# Designing a minibinder against glutamyl-tRNA amidotransferase

The target is a glutamyl-tRNA amidotransferase from the Parcubacteria group, or possibly one domain of it: MLSQKIQEDTKGAMRAKDALRLSTLRLLQASMKNRALEKRAKLVSAGNAPMDAELTDEEIVAVMRSEVKKRKDAIFEYEKGGRHESAAKEKLEMEILQSYLPAEVDDAVIETAVAKAIASIGKDQKQFGKIVGMAMKELAGYASGERVSKAVKLALEG

The starting design is a 94-residue minibinder: GEEEHAEHLLRAAVELVLVYAQILFAVPGLGPYVSEEEREEILRDAAENLAAVAGDVAGDPRARRRWEAARELLSAVEENRTSPALLREIRRRL

This is the structural model for those sequences.
């Protein structure tokens, strides 16, 4: 469903001669293809036939959030270097990707998922990454890794 | 100004080729499940993305060096000459 929409929007960007949208969506499709290959490789490594190698909409959302994070990191570096026009261009690309993402949940929902992860794993700073990973899985792409990591950090300090 | 379009196409070409090469080295049994058509499509997309930015990077020595590294990697994948040492070297140049 998302894959078909992204493909159709890429063709639409080409017809409209929208260079920024076209390049952004081509990069997204490249990342999606690589993630599908990784999924196939994982199945083969586990001894399974890679018959279900296509990405789910949830997996595509995860790719998009990773691409958004890359642009956030680039924006930070450009602004730190005083390159405000370059940062603004990256923000426009980020906004294109964000337009496909589902609305994020409230902080209360994130806090609940984090509390469940801590209850399952233990309140332990050494388990930070594991707690974040579990909470992210429960939230199913409806919260960015940044928000979840911040919530875990706060929960472990209190 | 900088050419943001050229930088994104270069990055796309690098990601397609680099990740493909890494997957093949990490999972040797994957080869039978990547058709020749899929392989050709991946390499063609990478080649097209590199070709699209070739003129844009000509006047920027840093971008040109990265472009040349990506071209070298693409050629190595096409000729089945990749190795862990080559991938590490290419990463340092990108």
């Amino acid at each position: 469903m998302l894959s078909q929409k992204i493909q159709e929007d890429t063709k639409g960007a080409m017809r409209a001669k929208d260079a920024l949208r076209l390049s952004t969506l081509r990069l997204l499709q490249a990342s999606m293809k690589n993630r599908a290959l990784e999924k196939r490789a994982k199945l083969v490594s586990a001894g399974n036939a890679p018959m279900d190698a296509e990405l789910t909409d949830e997996e595509i959302v995860a790719v998009m959030r990773s691409e958004v994070k890359k642009r956030k990191d680039a924006i930070f570096e450009y602004e730190k270097g005083g390159r405000h026009e370059s940062a603004a261009k990256e923000k426009l690309e980020m906004e294109i990707l964000q337009s496909y993402l589902p609305a994020e949940v409230d902080d209360a929902v994130i806090e609940t998922a984090v509390a469940k992860a801590i209850a399952s794993i233990g309140k332990d700073q050494k388990q930070f990454g594991k707690i974040v990973g579990m909470a992210m899985k429960e939230l199913a792409g409806y919260a960015s890794g940044e928000r979840v990591s911040k919530a875990v950090k706060l929960a472990l300090e209190g | 100004g900088e050419e943001e379009h050229a930088e994104h196409l270069l990055r796309a070409a690098v990601e397609l080729v680099l990740v493909y090469a890494q997957i093949l080295f990490a999972v040797p049994g994957l080869g039978p499940y990547v058709s020749e058509e899929e392989r050709e499509e991946i390499l063609r997309d990478a080649a097209e993305n590199l070709a699209a930015v070739a003129g844009d990077v000509a006047g920027d020595p840093r971008a040109r060096r990265r472009w040349e590294a990506a071209r070298e990697l693409l050629s190595a994948v096409e000729e089945n000459r990749t190795s862990p040492a080559l991938l590490r070297e290419i990463r340092r140049r990108l």

The site is mostly helical. The target offers nonpolar surface at Leu27, Ala30, Leu37, Ala41 and Val44, bordered by charged residues such as Lys33, Arg40, Arg71, Glu90 and Glu93. The binder meets it with two helices and the loop between them.

All structures and binding effects here come from computation, not experiment. Each round changes the parent sequence, meaning the best design so far, and is judged against it.

## Contacts on both binder helices

Round 1 puts tyrosine in place of His8 and threonine in place of Arg11. His8 packs against the target's Leu27 and Glu93 and hydrogen-bonds to the latter, while Arg11 lies near the target's like-charged Arg71. The pair is predicted to impair binding. The model cannot place the variant reliably, so losing the histidine's hydrogen bond is only a possible cause.

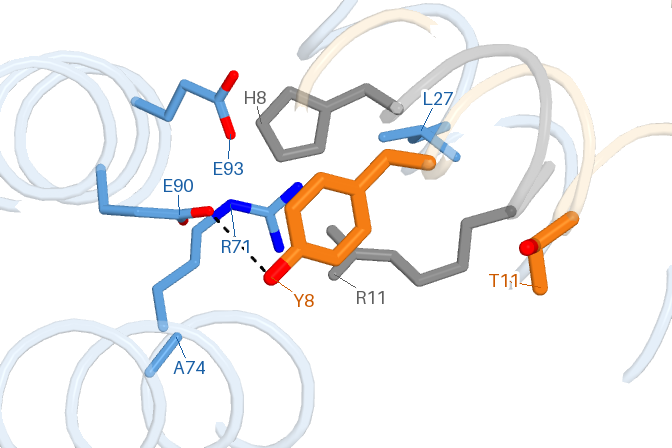
Tyrosine at 8 and threonine at 11 near Leu27, Arg71, Glu90 and Glu93, with old side chains gray, new ones orange and target residues blue. Dashes in these pictures mark polar contacts in a single prediction; the text follows the consensus of the predictions, so the two can differ.

Round 2 tries aspartate in place of Leu30, which rests on the target's Arg40 and Ala41, and leucine in place of Glu38, which forms a salt bridge with that arginine. This variant is less likely to bind, by the model, and its position is uncertain. A short, charged side chain may cover nonpolar surface poorly, but the two effects cannot be separated.

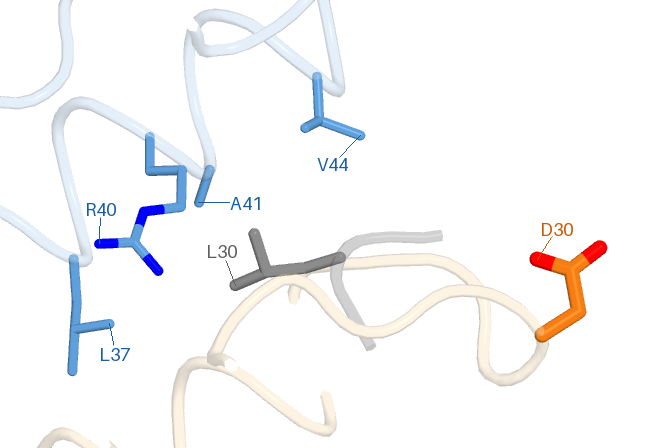
Aspartate at 30, laid onto the parent's pose, near the target's Leu37, Arg40, Ala41 and Val44.

Round 3 brings serine in place of Leu16 and tryptophan in place of Glu41. The leucine touches the target's Ala30 and Lys33, and the glutamate pairs with that lysine. The combination is predicted to be damaging. No dependable arrangement emerges, and lost packing, lost charge pairing or added bulk could each contribute.

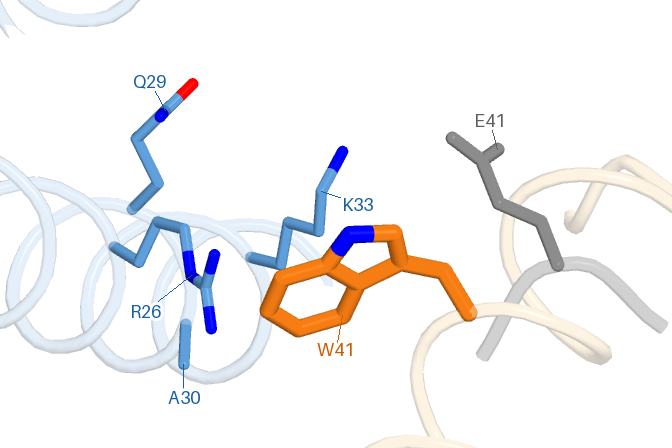
Tryptophan at 41 near the target's Arg26, Gln29, Ala30 and Lys33.

Round 4 has threonine in place of Glu2, which lacks a steady target contact, and lysine in place of Glu38, the partner of the target's Arg40. These changes are predicted to impair binding, again without a trustworthy model of the complex. Lysine could repel the arginine, though it is not tested alone.

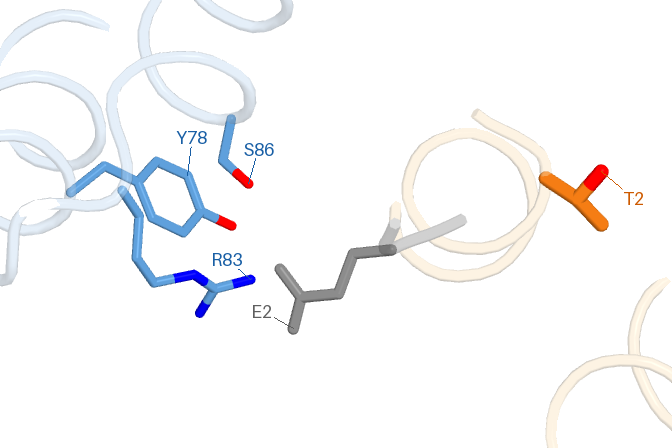
Threonine at 2, laid onto the parent's pose, near the target's Tyr78, Arg83 and Ser86.

## Along the first helix

Round 5 puts asparagine in place of Ala12, which packs on the target's Leu27. The change is predicted to improve binding and enters the parent sequence. Asn12 keeps that contact and hydrogen-bonds to the target's Ser23 and Glu93, probably because its amide reaches polar partners that a methyl group cannot use. The binder also shifts, bringing its N-terminus against the target's Glu85 while its Val27 leaves the target's Ala41 and Val44.

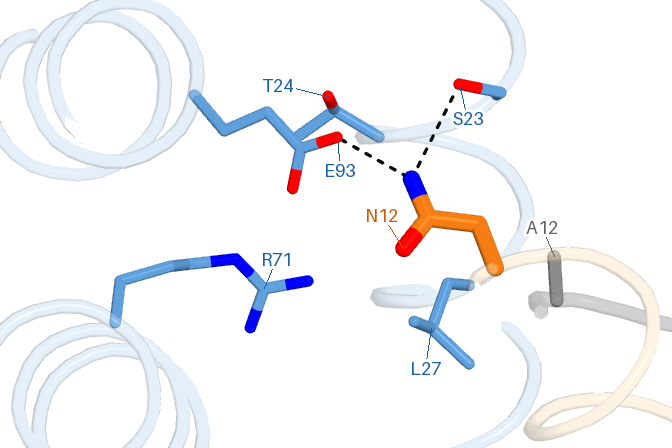
Asparagine at 12 near the target's Ser23, Leu27, Arg71 and Glu93, with the old binder laid onto the new pose.

Round 6 combines glycine in place of Ala13 with alanine in place of Gly29. Neither old residue touches the target steadily. The pair is predicted to be highly advantageous, and both are carried forward.

The new residues make no steady contact either, so the effect seems indirect. The binder's Gln22 now hydrogen-bonds to the target's Asn34, its Ile23 gains the target's Ala30 and Lys33, and its Arg11 moves away from the target's Arg71. Glycine and alanine differ in size and helix preference, so the swaps may adjust how the helix sits. Neither can be credited alone.

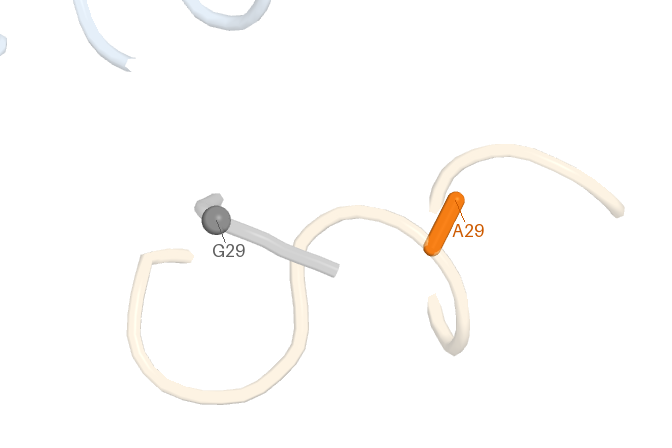
Alanine at 29, with the old binder laid onto the new pose and no target residue close enough to draw.

Round 7 tests arginine in place of Glu7, which in this parent forms a salt bridge with the target's Arg83. By the model, the variant is far less likely to bind. Arg7 finds no steady partner, and the binder shifts, losing its N-terminal contacts with the target's Glu85. Reversing the charge probably removes an attraction that positions this end of the helix.

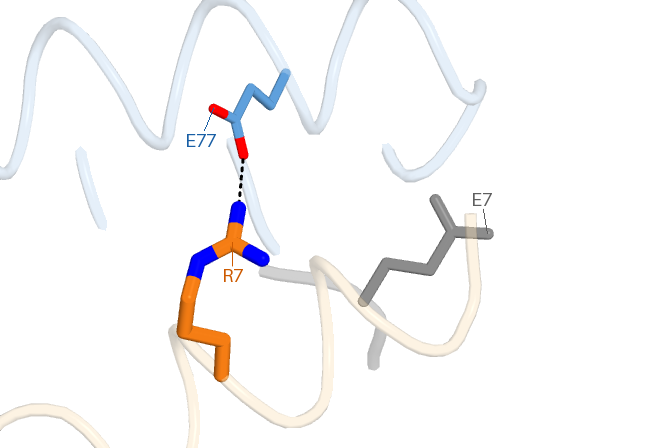
Arginine at 7 and the target's Glu77, with the old binder laid onto the new pose.

## Around the target's Arg26, Lys33 and Leu37

Round 8 puts methionine in place of Glu38, which by now pairs with both Lys33 and Arg40 of the target. The change is predicted to be tolerated, without a clear gain, so the parent stays. Met38 packs along Arg40, and the binder's Ile42 gains the target's Leu37. Packing may compensate for the salt bridges, which cautions against blaming their loss alone in rounds 2 and 4.

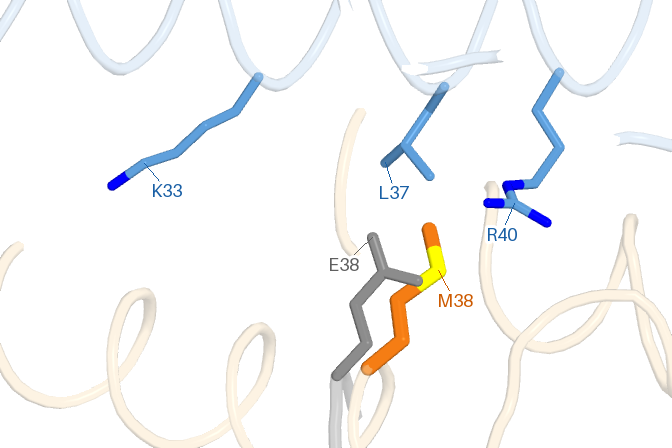
Methionine at 38 near the target's Lys33, Leu37 and Arg40.

Round 9 tries aspartate in place of Asn49, a second-helix residue that only grazes the target's Arg26. This is predicted to impair binding severely. Asp49 packs against the arginine but forms no salt bridge. Opposite charges might have seemed a good match, and the contacts do not explain the result.

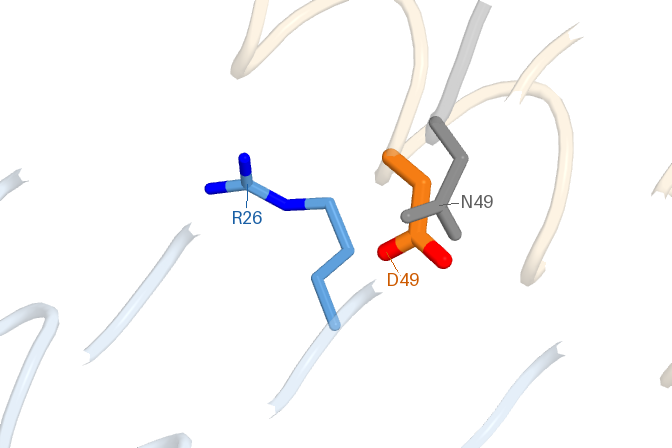
Aspartate at 49 beside the target's Arg26.

Round 10 restores alanine in place of Gly13 and adds arginine in place of Ile23. Gly13 has no steady target contact, whereas Ile23 packs on the target's Ala30, Lys33, Asn34 and Leu37. Together the changes are predicted to be very damaging.

Ala13 still makes no steady contact. Arg23 gains a hydrogen bond to the target's Asn34 and a salt bridge with its Glu38, but leaves Ala30 and Lys33, and the binder's Gln22 loses its hydrogen bond. The new polar contacts may not repay the lost packing, although partly undoing round 6 could also matter.

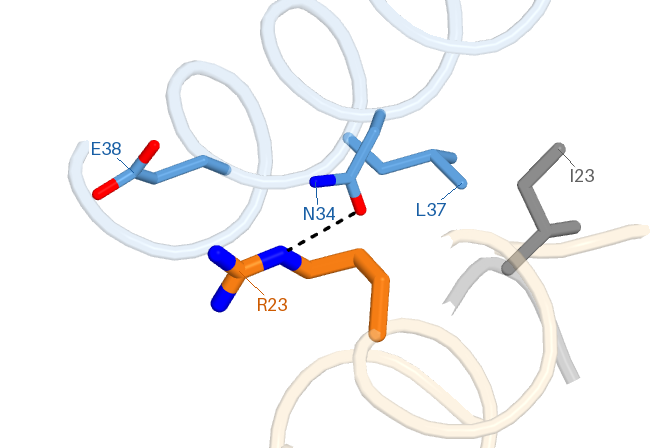
Arginine at 23 near the target's Asn34, Leu37 and Glu38, with the old binder laid onto the new pose.

Round 11 has methionine in place of Ile42, which lies against the target's Lys33. The model makes this variant much less likely to bind. Met42 still touches the lysine, but the binder's Gln22, Ile23 and Ala26 lose contacts with the target's Asn34, Ala30 and Leu37, respectively. The branched isoleucine may support the neighboring helix better than flexible methionine does.

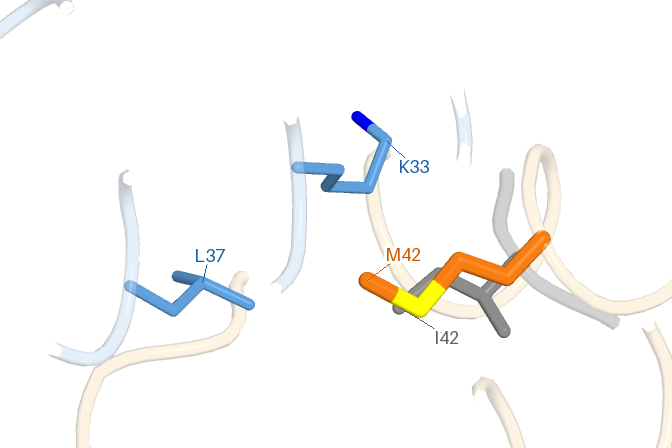
Methionine at 42 near the target's Lys33 and Leu37, with the old binder laid onto the new pose.

## The first helix and the loop beyond it

Round 12 puts arginine in place of His8, which packs on the target's Lys89 and Glu93 and hydrogen-bonds to that glutamate. The change is predicted to impair binding sharply. Arg8 forms salt bridges with the target's Glu90 and Glu93, but also approaches its Arg71, and the binder shifts off the target's Glu85. A compact ring probably fits this mixed-charge patch better than a long, positive side chain.

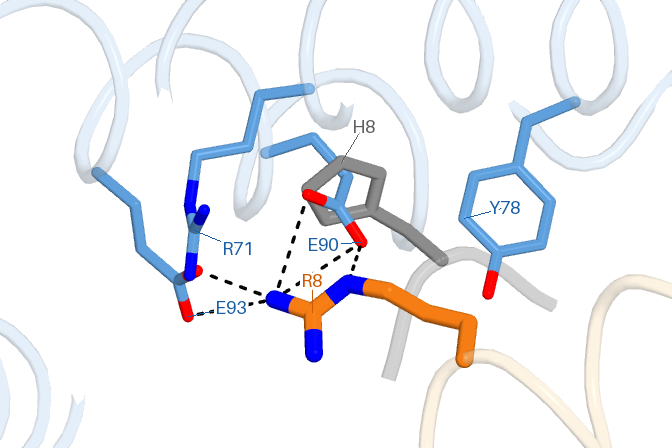
Arginine at 8 near the target's Arg71, Tyr78, Glu90 and Glu93, with the old binder laid onto the new pose.

Round 13 tests methionine in place of Leu16, now resting on the target's Leu27. Predicted binding is essentially unchanged, and leucine is retained. Met16 keeps that contact and also reaches the target's Arg26, suggesting that either nonpolar side chain can fill the space.

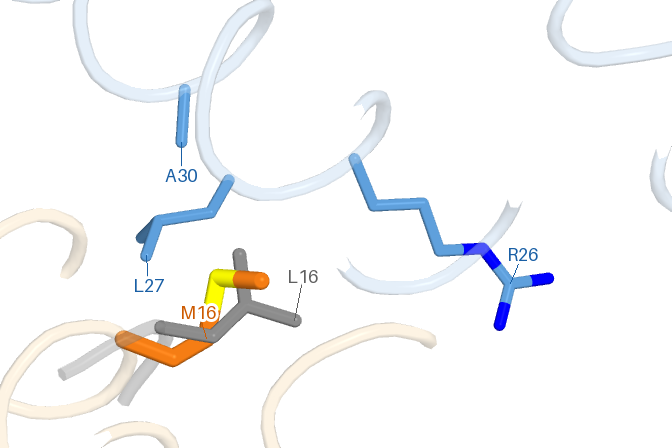
Methionine at 16 near the target's Arg26, Leu27 and Ala30.

Round 14 brings glutamate in place of Tyr33. This loop residue packs on the target's Val44 and Pro50 and makes a backbone hydrogen bond to its Arg40. The change is predicted to be strongly damaging. Glu33 keeps the hydrogen bond and packs on Arg40, but leaves Val44 and Pro50. The aromatic ring likely supplies nonpolar cover that a carboxylate cannot.

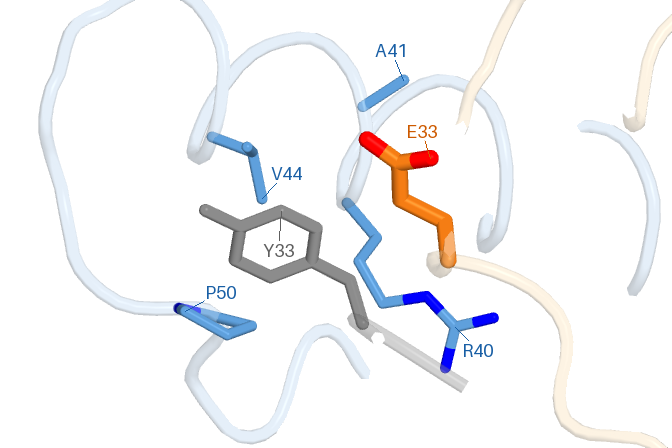
Glutamate at 33 near the target's Arg40, Ala41, Val44 and Pro50.

Round 15 tries arginine in place of His5, which only brushes the target's Lys89. The variant is about as likely to bind as its parent, by the model, and is not adopted. Arg5 makes the same glancing contact, so this position probably contributes little.

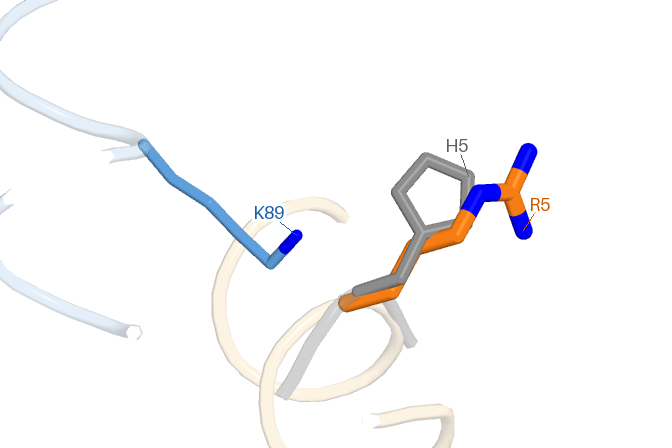
Arginine at 5 beside the target's Lys89.

Round 16 puts alanine in place of Ile23, the residue spanning the target's Ala30, Lys33, Asn34 and Leu37. This is predicted to impair binding. Ala23 has only a backbone hydrogen bond to Asn34, and a new salt bridge between the binder's Glu15 and the target's Arg71 does not make up the difference. With position 23 changed alone, the result supports a need for nonpolar bulk there.

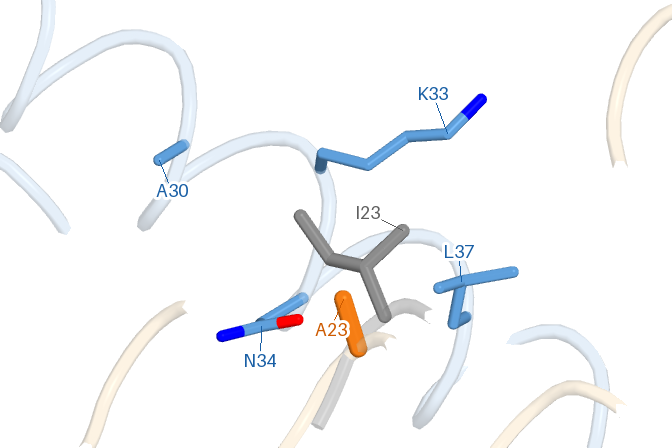
Alanine at 23 near the target's Ala30, Lys33, Asn34 and Leu37.

Round 17 pairs valine in place of Leu16, which touches the target's Leu27, with aspartate in place of Tyr33, which covers the target's Val44 and Pro50 and bonds to its Arg40. The variant is far less likely to bind, by the model. Val16 packs on the target's Leu27 and Ala30, while Asp33 stays with Arg40 but loses Val44 and Pro50. The resemblance to round 14 points to the missing ring, though valine may share responsibility.

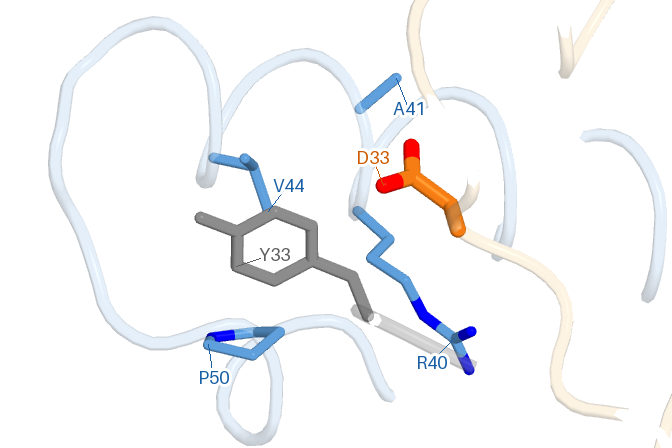
Aspartate at 33 near the target's Arg40, Ala41, Val44 and Pro50.

## The whole interface

The best design overall comes from round 6 and carries Asn12, Gly13 and Ala29. It is far more likely to bind than the start, by the model, and its interface is predicted with confidence.

Its sequence is: GEEEHAEHLLRNGVELVLVYAQILFAVPALGPYVSEEEREEILRDAAENLAAVAGDVAGDPRARRRWEAARELLSAVEENRTSPALLREIRRRL

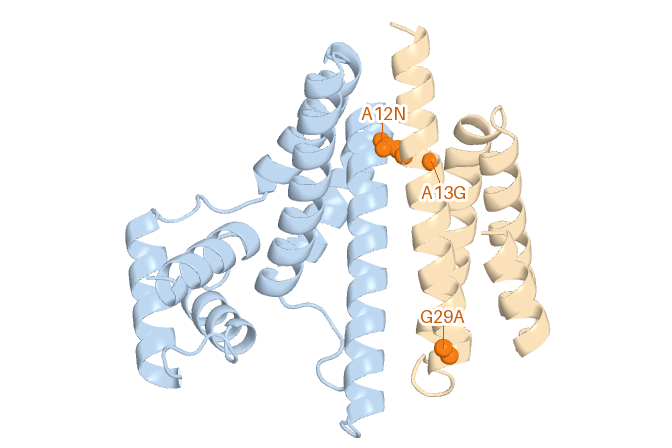
The final complex, with the target pale blue, the binder pale orange and side chains that differ from the start as orange spheres.

The predictions favor a binder with nonpolar side chains along the target's helix and matched polar groups near its own N-terminus. The binder's Ile23 covers the target's Ala30 to Leu37, its Leu30 continues onto Arg40 and Ala41, and its aromatic Tyr33 covers Val44 and Pro50. Position 16 accepts leucine or methionine against the target's Leu27, whereas position 42 prefers isoleucine to methionine.

At the polar end, the model favors glutamate at 7 for the target's Arg83, and histidine at 8 and asparagine at 12 for its Glu93. Gly13 and Ala29 are favored as a pair, despite making no steady target contact. Position 5 tolerates arginine, and position 38 tolerates methionine.

The predictions argue against arginine at 7 or 8, alanine at 23, an acidic residue at 33 and aspartate at 49. They also advise against giving up a well-fitting side chain just to gain a salt bridge.